Antibody Fv mutants against a Lacal_2735 family protein

The target was a Lacal_2735 family protein, with this sequence: MTNRQFFDRVVQLRRFQKEYFATRSRESLQQAKALEKEIDDEIARVQKILASREQQQPPNLFNQ

The starting Fv, with its heavy chain (HC) and light chain (LC) each numbered sequentially, was: VH: EVQLVQSGAEVKKPGSSVKVSCKASGGSFRNYAYSWVRQAPGQGLEWMGVIVLFFDILNYAQKFQGRVTITADESTSTAYMELSSLRSEDTAVYYCARVNLNLNAPDNIAYWGQGTLVTVSS VL: NFMLTQPHSVSESPGKTVTISCTRSSGSIGLHVVQWYQQRPGSAPTTVIYDDDERPSGVPDRFSGSIDSSSNSASLTISGLKTEDEADYYCQSADYDLRTGVFGGGTKLTVL

Backbone model:
Amino acid sequence: MTNRQFFDRVVQLRRFQKEYFATRSRESLQQAKALEKEIDDEIARVQKILASREQQQPPNLFNQ
Amino acid sequence: EVQLVQSGAEVKKPGSSVKVSCKASGGSFRNYAYSWVRQAPGQGLEWMGVIVLFFDILNYAQKFQGRVTITADESTSTAYMELSSLRSEDTAVYYCARVNLNLNAPDNIAYWGQGTLVTVSS
Amino acid sequence: NFMLTQPHSVSESPGKTVTISCTRSSGSIGLHVVQWYQQRPGSAPTTVIYDDDERPSGVPDRFSGSIDSSSNSASLTISGLKTEDEADYYCQSADYDLRTGVFGGGTKLTVL
């Protein structure tokens, strides 16, 4: 997802979390859980990409 | 492991106030909702209110509105409940409990303090 | 405001099944999340069911939760009863009124 899409998802998550803890509505719980999973999946995808970039960097005196 | 440690038992006279503390360890203090629940001897659980610092939520049960004050000190990771104008009917064990705001955390459930006995007698 | 009504007590023999009801007096049980707590004498409550029907780690699968919208109630079912299940059990739900969490009156379970 794009950086703007990720930001919008985080904003939505915080809104549904707030609604859940204010009202304990089942719908808010379900929406917040789904957004948490979507955000966590994107974080894991990006972390894997970043780890792959570090492995592709040339060795230097501090990595040997 | 989450731990909530509450202040010790208190004996109070009618008309006075009590302030119970609930010190949290583990996790960031702002990442939780803190609730207060009481239980009179031989009676059931009674919800008093909740504070959620992250969302600026502060809600009280209607029965306690005007007598209960729930606060938190983030710097000491401590939640507080103060009940004023005490009566004999306020004799109870007072519990704090917290729930992680991250709703998919493993075992995202309420974790309870050990309870604080408050006795109101003349 | 609303009430959650539970039977005052239930009893059953070891190995049998018991169901504890939690009936909501107004508003829909189906709109708000239900939790179930177990409390042994002298101890703080512990969660046995959260989010209507989920079990925390360490809670045996003989504990189950359900929602019945037609009777406007939640239920805790304990199969294969053991003497260690003797405790008080409370349901909890909330209202659209941001000022209210509500506990049921509690049910004393006796295993004879």
């Amino acid at each position: 997802m794009t950086n703007r899409q990720f930001f919008d998802r985080v904003v939505q998550l915080r809104r549904f979390q707030k609604e859940y803890f204010a009202t304990r509505s089942r719908e808010s719980l379900q929406q917040a859980k789904a957004l948490e999973k979507e955000i966590d999946d994107e974080i894991a995808r990006v972390q894997k990409i970043l780890a792959s970039r570090e492995q592709q960097q040339p060795p230097n005196l501090f990595n040997q | 492991e989450v731990q909530l440690v509450q202040s010790g038992a208190e004996v109070k006279k009618p008309g006075s106030s009590v302030k119970v503390s609930c010190k949290a360890s583990g996790g960031s203090f702002r990442n939780y909702a803190y609730s207060w629940v009481r239980q009179a001897p031989g009676q059931g659980l009674e919800w008093m209110g909740v504070i959620v610092l992250f969302f600026d939520i502060l809600n009280y049960a209607q029965k306690f509105q005007g007598r209960v004050t729930i606060t938190a000190d983030e710097s000491t990771s401590t939640a507080y409940m103060e009940l004023s104008s005490l009566r004999s009917e306020d004799t109870a064990v007072y519990y704090c409990a917290r729930v992680n705001l991250n709703l998919n955390a493993p075992d995202n459930i309420a974790y309870w303090g050990q309870g604080t006995l408050v006795t109101v007698s003349s | 405001n609303f009430m959650l009504t539970q039977p005052h007590s239930v009893s059953e023999s070891p190995g049998k099944t018991v169901t504890i009801s939690c009936t909501r007096s107004s508003g829909s049980i189906g709109l708000h999340v239900v939790q179930w707590y177990q409390q042994r004498p002298g101890s703080a409550p512990t969660t046995v069911i959260y989010d209507d029907d989920e079990r925390p780690s360490g809670v045996p699968d003989r504990f189950s939760g359900s929602i019945d919208s037609s009777s406007n109630s939640a239920s805790l079912t304990i199969s294969g009863l053991k003497t260690e299940d003797e405790a008080d059990y409370y349901c909890q739900s909330a209202d659209y009124d941001l000022r209210t969490g509500v506990f049921g009156g509690g049910t004393k379970l006796t295993v004879l």

All structures and changes in binding described here were predicted by computation rather than measured.

The first mutant carried HC N100L in CDR-H3, where Asn100 only grazed target Phe21. With this mutation made, the Fv was predicted to bind the target far worse. No reliable complex emerged, so the contacts could not explain the loss. Asn100 may have helped to shape the loop in a way that a nonpolar leucine could not. The starting design remained the parent sequence.

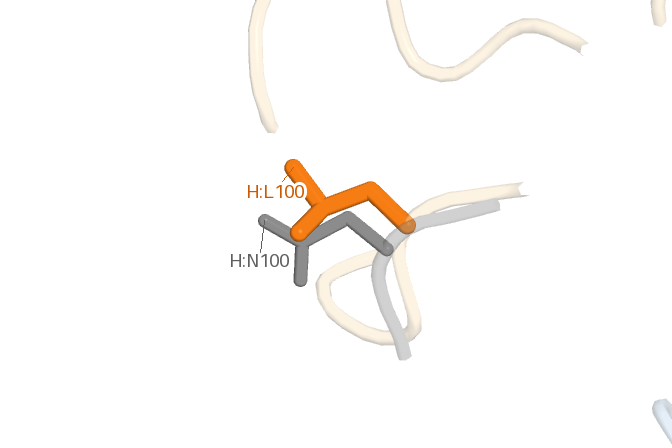
HC N100L, with the old side chain in gray and the new one in orange; target residues, blue in close-ups, are too distant to appear here. Only one of the repeated predictions is pictured each time, with dashes for its possible hydrogen bonds; a bond that most other predictions lack is treated as absent in the text.

HC N104S shortened a CDR-H3 asparagine that lay against target Lys33 and hydrogen bonded to its backbone and to target Glu36. In essence, the mutation moved predicted binding neither way, and it was not kept. Serine preserved the side-chain and backbone hydrogen bonds to Glu36 but let go of Lys33, while LC His32 lost its backbone bond to target Arg26. Holding Glu36 may have been enough at this position.

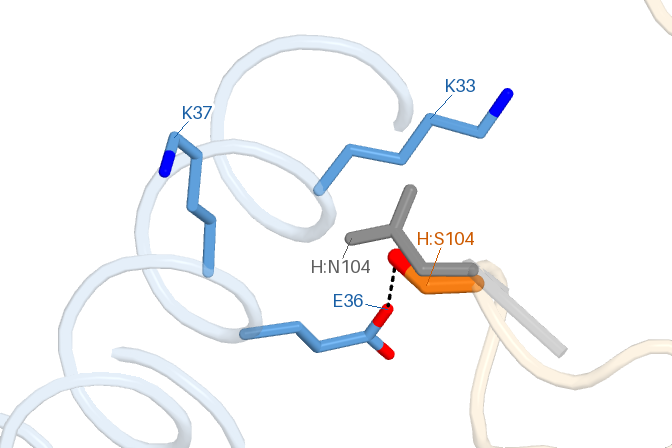
HC N104S with target Lys33, Glu36 and Lys37.

HC F55W enlarged a CDR-H2 ring that rested on target Arg14, Gln17 and Lys18. Modelled engagement of the target waned, and Phe55 stayed. Tryptophan still met Gln17 and Lys18 but exchanged Arg14 for target Phe21. The smaller ring probably fitted better along the long side chains of this helix.

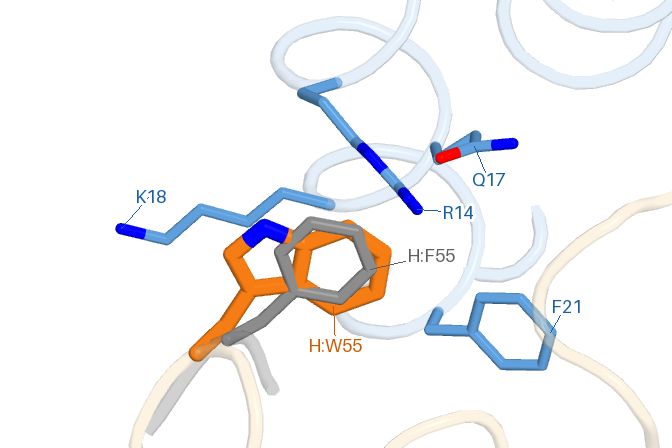
HC F55W with target Arg14, Gln17, Lys18 and Phe21.

HC A33E placed an acid in CDR-H1, where alanine had touched only target Phe21. With this mutation, the computed hold on the target tightened, and the mutant became the parent sequence. Glutamate kept the Phe21 contact and formed a salt bridge with target Arg24. Its length and negative charge likely let it pair with a positive group that alanine could not reach.

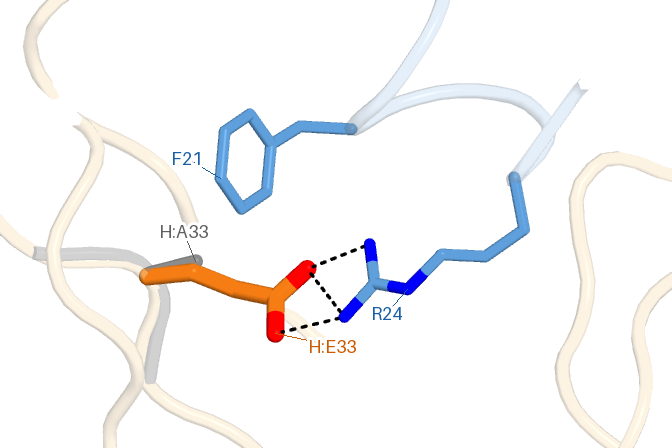
HC A33E with target Phe21 and Arg24.

HC N104F put an aromatic ring in place of the asparagine that hydrogen bonded to target Glu36 and the backbone of target Lys33. When it was introduced into the parent sequence, predicted binding was essentially unchanged, so Asn104 remained. Phenylalanine lay against target Lys33, Glu36 and Lys37, and its backbone still bonded to Glu36. Asparagine, serine and phenylalanine all shared that bond, suggesting that the main chain mattered more here than the side chain.

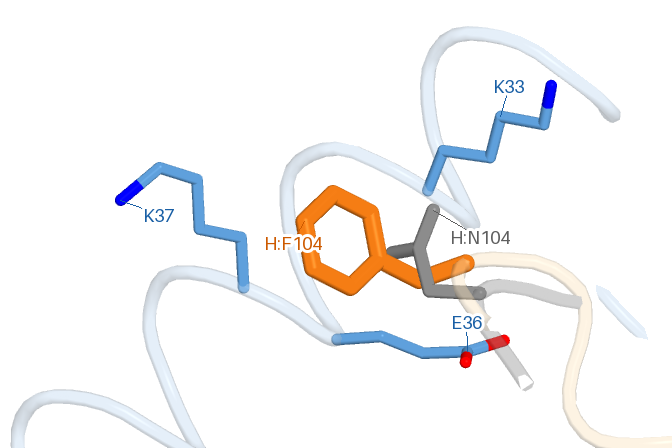
HC N104F with target Lys33, Glu36 and Lys37.

LC V33Y altered a CDR-L1 valine that nestled among target Tyr20, Arg26 and Leu29 and shared a backbone hydrogen bond with target Arg24. With tyrosine there, the Fv was expected to bind far worse, and the mutation was dropped. The Fv could not be placed on the target with confidence, leaving no new contacts to inspect. A plausible explanation was that the large ring overfilled a space suited to valine.

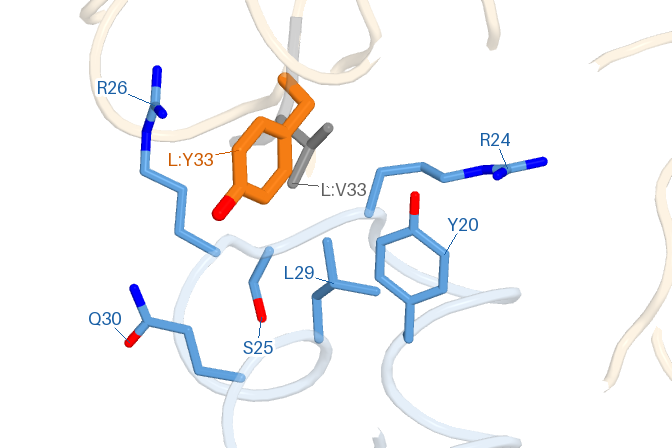
LC V33Y with target Tyr20, Arg24, Ser25, Arg26, Leu29 and Gln30.

HC N102R lengthened a CDR-H3 residue that made only glancing contact with target Gln17 and Glu36. The mutation pushed predicted binding upward and joined HC A33E in the parent sequence. Arginine formed a salt bridge with target Asp40. The gain probably came from extending a positive charge from a little-used position to an acid at the edge of the site.

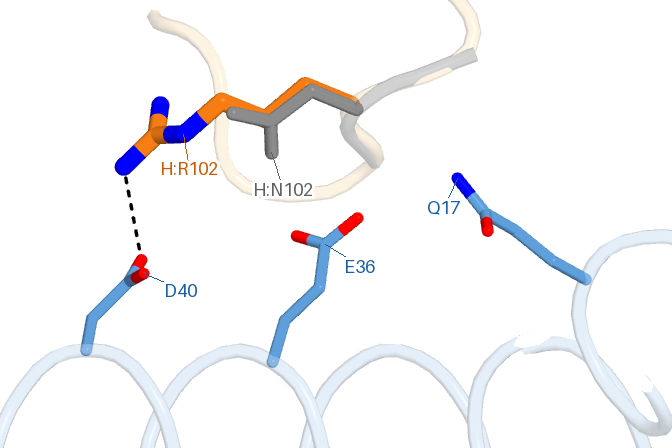
HC N102R with target Gln17, Glu36 and Asp40.

LC H32Q replaced a CDR-L1 histidine that hydrogen bonded to the backbone of target Thr23 and, through its own backbone, to target Arg26. Computed engagement of the target intensified, and the mutation was carried forward. Glutamine gave up the Thr23 bond, kept the Arg26 bond and settled against target Arg24. Nearby, LC Tyr96 gained a hydrogen bond to target Glu19, LC Arg99 reached target Ala22, and LC Val33 traded target Leu29 for Arg24. The flexible side chain may have let the light chain sit more favorably as a whole.

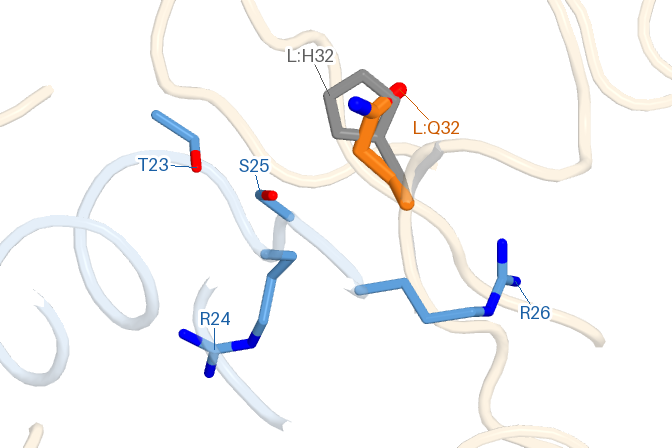
LC H32Q with target Thr23, Arg24, Ser25 and Arg26.

HC L101Y changed a CDR-H3 leucine that pressed on target Phe21 while its backbone hydrogen bonded to target Gln17. With this mutation, the predicted hold on the target loosened, and Leu101 was retained. Tyrosine still touched Phe21 but lost the Gln17 bond, perhaps because its bulk displaced the loop. A new backbone bond from HC Phe55 to target Lys18 and a salt bridge from LC Asp51 to target Lys33 did not make up the difference.

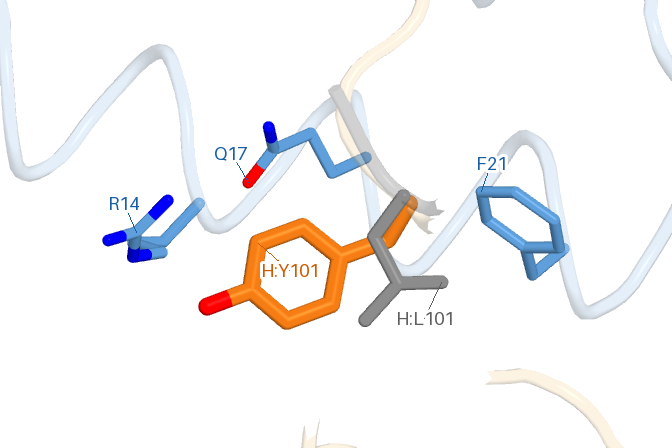
HC L101Y with target Arg14, Gln17 and Phe21.

LC Q32E added a negative charge where glutamine lay against target Arg24 and made a backbone bond to target Arg26. When it entered the parent sequence, modelled binding stayed much the same, and it was not adopted. Glutamate kept these contacts, while the backbone of LC Ile29 bonded to Arg26 and LC Tyr96 touched target Ser25. It formed no salt bridge with either arginine, which may explain why the charge brought no clear benefit.

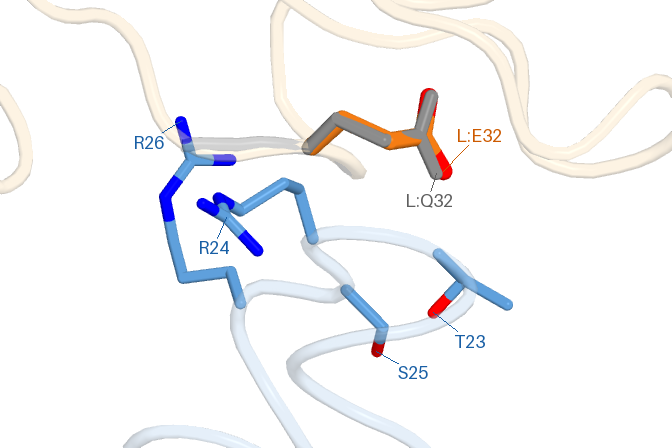
LC Q32E with target Thr23, Arg24, Ser25 and Arg26.

LC D51Y exchanged a CDR-L2 aspartate that, in the parent sequence, touched only target Leu29. With the mutation made, the Fv was predicted to bind about equally well, and Asp51 stayed. Tyrosine leaned on target Leu29 and Lys33, LC Glu54 formed a salt bridge with that lysine, and LC Val33 stopped packing against target Arg24. These gains and losses may have roughly cancelled.

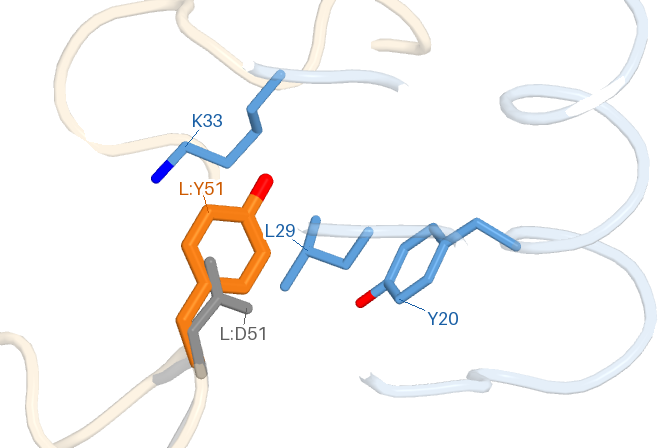
LC D51Y with target Tyr20, Leu29 and Lys33.

LC Q32S trimmed the glutamine that contacted target Arg24 and Arg26. Overall, the mutation left computed binding about where it was, and the parent sequence kept Gln32. Serine maintained these contacts and recovered the hydrogen bond to the backbone of target Thr23, while LC Tyr96 met target Ser25. Glutamine, glutamate and serine all packed against Arg24 where histidine had not, so that fit seemed more useful than the Thr23 bond.

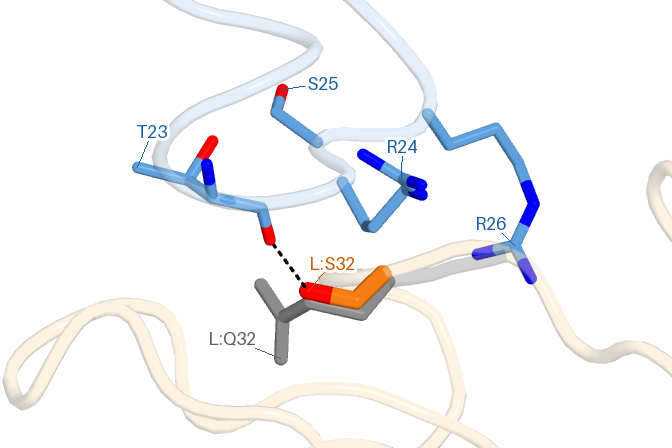
LC Q32S with target Thr23, Arg24, Ser25 and Arg26.

HC L103I moved the branch point of a CDR-H3 side chain surrounded by target Tyr20, Phe21, Leu29, Ala32 and Lys33, at a position whose backbone bonded to target Glu36. Predicted engagement persisted essentially unchanged, and leucine was kept. Isoleucine retained all these contacts and added target Gln17. Elsewhere, the HC Phe55 backbone bonded to target Lys18 and LC Asp51 paired with target Lys33. This largely nonpolar hollow apparently accepted either isomer.

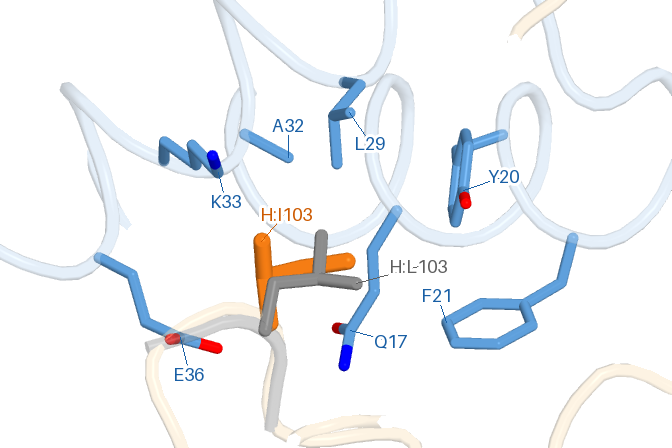
HC L103I with target Gln17, Tyr20, Phe21, Leu29, Ala32, Lys33 and Glu36.

HC E33Y substituted a neutral aromatic residue for the glutamate that touched target Phe21 and formed a salt bridge with target Arg24. With tyrosine, the modelled grip on the target loosened, so Glu33 remained. The ring lay against both residues and hydrogen bonded to Arg24, but HC Val99 lost its packing against Phe21, as did LC Val33 against Arg24. Since alanine and tyrosine both trailed glutamate, the charge pair was the likely advantage, though the ring may also have crowded its neighbors.

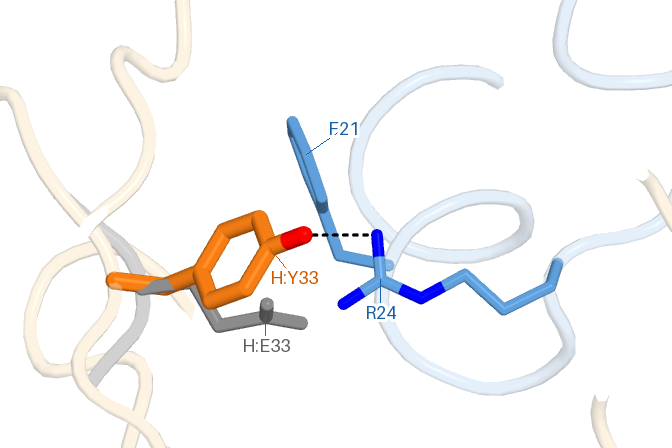
HC E33Y with target Phe21 and Arg24.

LC A94T enlarged a CDR-L3 alanine that sat against target Arg24. When it was introduced into the parent sequence, expected binding hardly changed, and the mutation was left out. Threonine kept Arg24 and also touched target Thr23. There seemed to be room for a slightly larger residue, but its hydroxyl found no hydrogen-bond partner on the target.

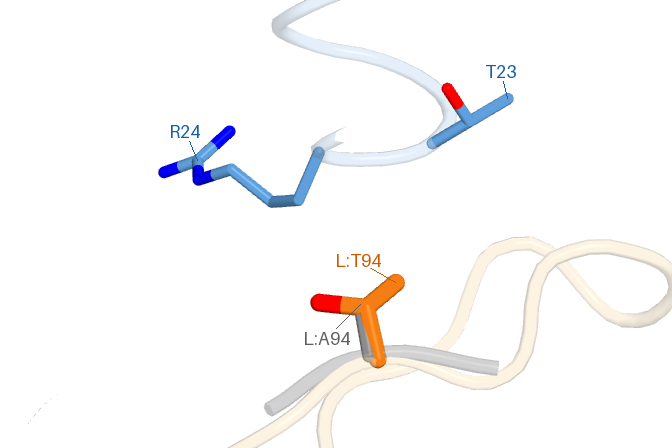
LC A94T with target Thr23 and Arg24.

HC L101Q put a polar side chain in place of the leucine that rested on target Phe21 and bonded through its backbone to target Gln17. With this mutation made, the Fv was predicted to bind worse, and the parent sequence stood. Like tyrosine, glutamine kept Phe21 and lost the Gln17 bond. Bulk alone therefore seemed an insufficient explanation; leucine's shape and nonpolar character probably held the backbone where that bond could form.

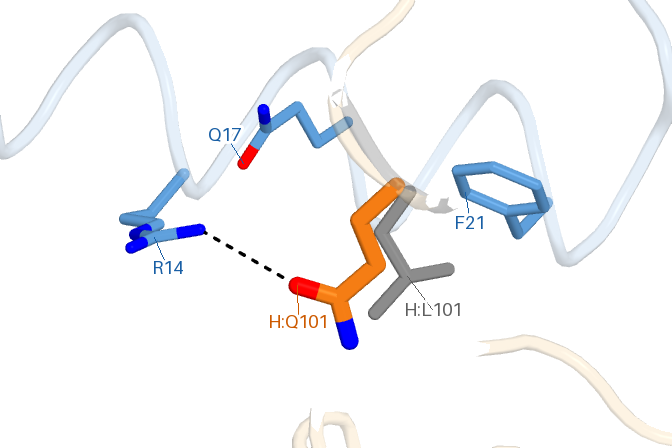
HC L101Q with target Arg14, Gln17 and Phe21.

The best design overall combined HC A33E, HC N102R and LC H32Q. It was predicted to bind far better than the starting Fv, and its interface was modelled with confidence. Its sequence was: VH: EVQLVQSGAEVKKPGSSVKVSCKASGGSFRNYEYSWVRQAPGQGLEWMGVIVLFFDILNYAQKFQGRVTITADESTSTAYMELSSLRSEDTAVYYCARVNLRLNAPDNIAYWGQGTLVTVSS VL: NFMLTQPHSVSESPGKTVTISCTRSSGSIGLQVVQWYQQRPGSAPTTVIYDDDERPSGVPDRFSGSIDSSSNSASLTISGLKTEDEADYYCQSADYDLRTGVFGGGTKLTVL

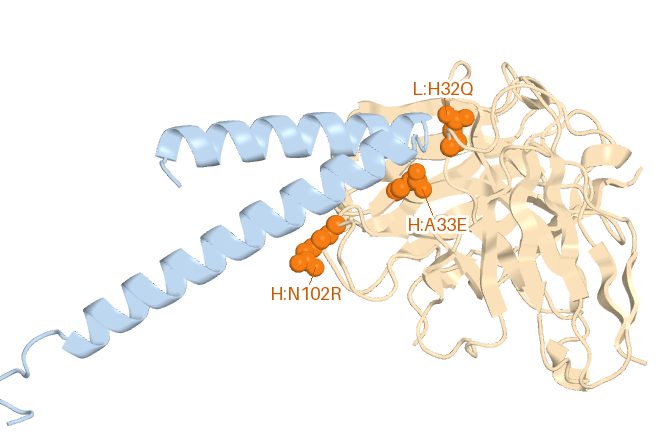
The whole final complex, with the target in pale blue, the Fv in pale orange, and the side chains of HC A33E, HC N102R and LC H32Q as orange spheres.

Taken together, the predictions favored a binder that surrounded target Phe21 with aliphatic side chains, supplied here by HC Ile57, Val99, Leu101 and Leu103. HC position 101 preferred leucine, with its backbone bond to target Gln17, whereas HC position 103 took leucine or isoleucine. Phenylalanine suited HC position 55, and a compact valine at LC position 33 fitted beside target Tyr20 while the CDR-L1 backbone bonded to target Arg24 and Arg26.

Around that core, the predictions favored an acid at HC position 33 facing target Arg24, and glutamine, glutamate or serine over histidine at LC position 32. They also favored arginine at HC position 102, although its salt bridge to target Asp40 was not among the contacts of the final model, leaving that explanation less certain. HC position 104 and LC positions 51 and 94 tolerated the replacements tried without clear gain. The mutations to avoid, on predicted binding, were above all leucine at HC position 100 and tyrosine at LC position 33, followed by tyrosine at HC position 33, tryptophan at HC position 55, and tyrosine or glutamine at HC position 101.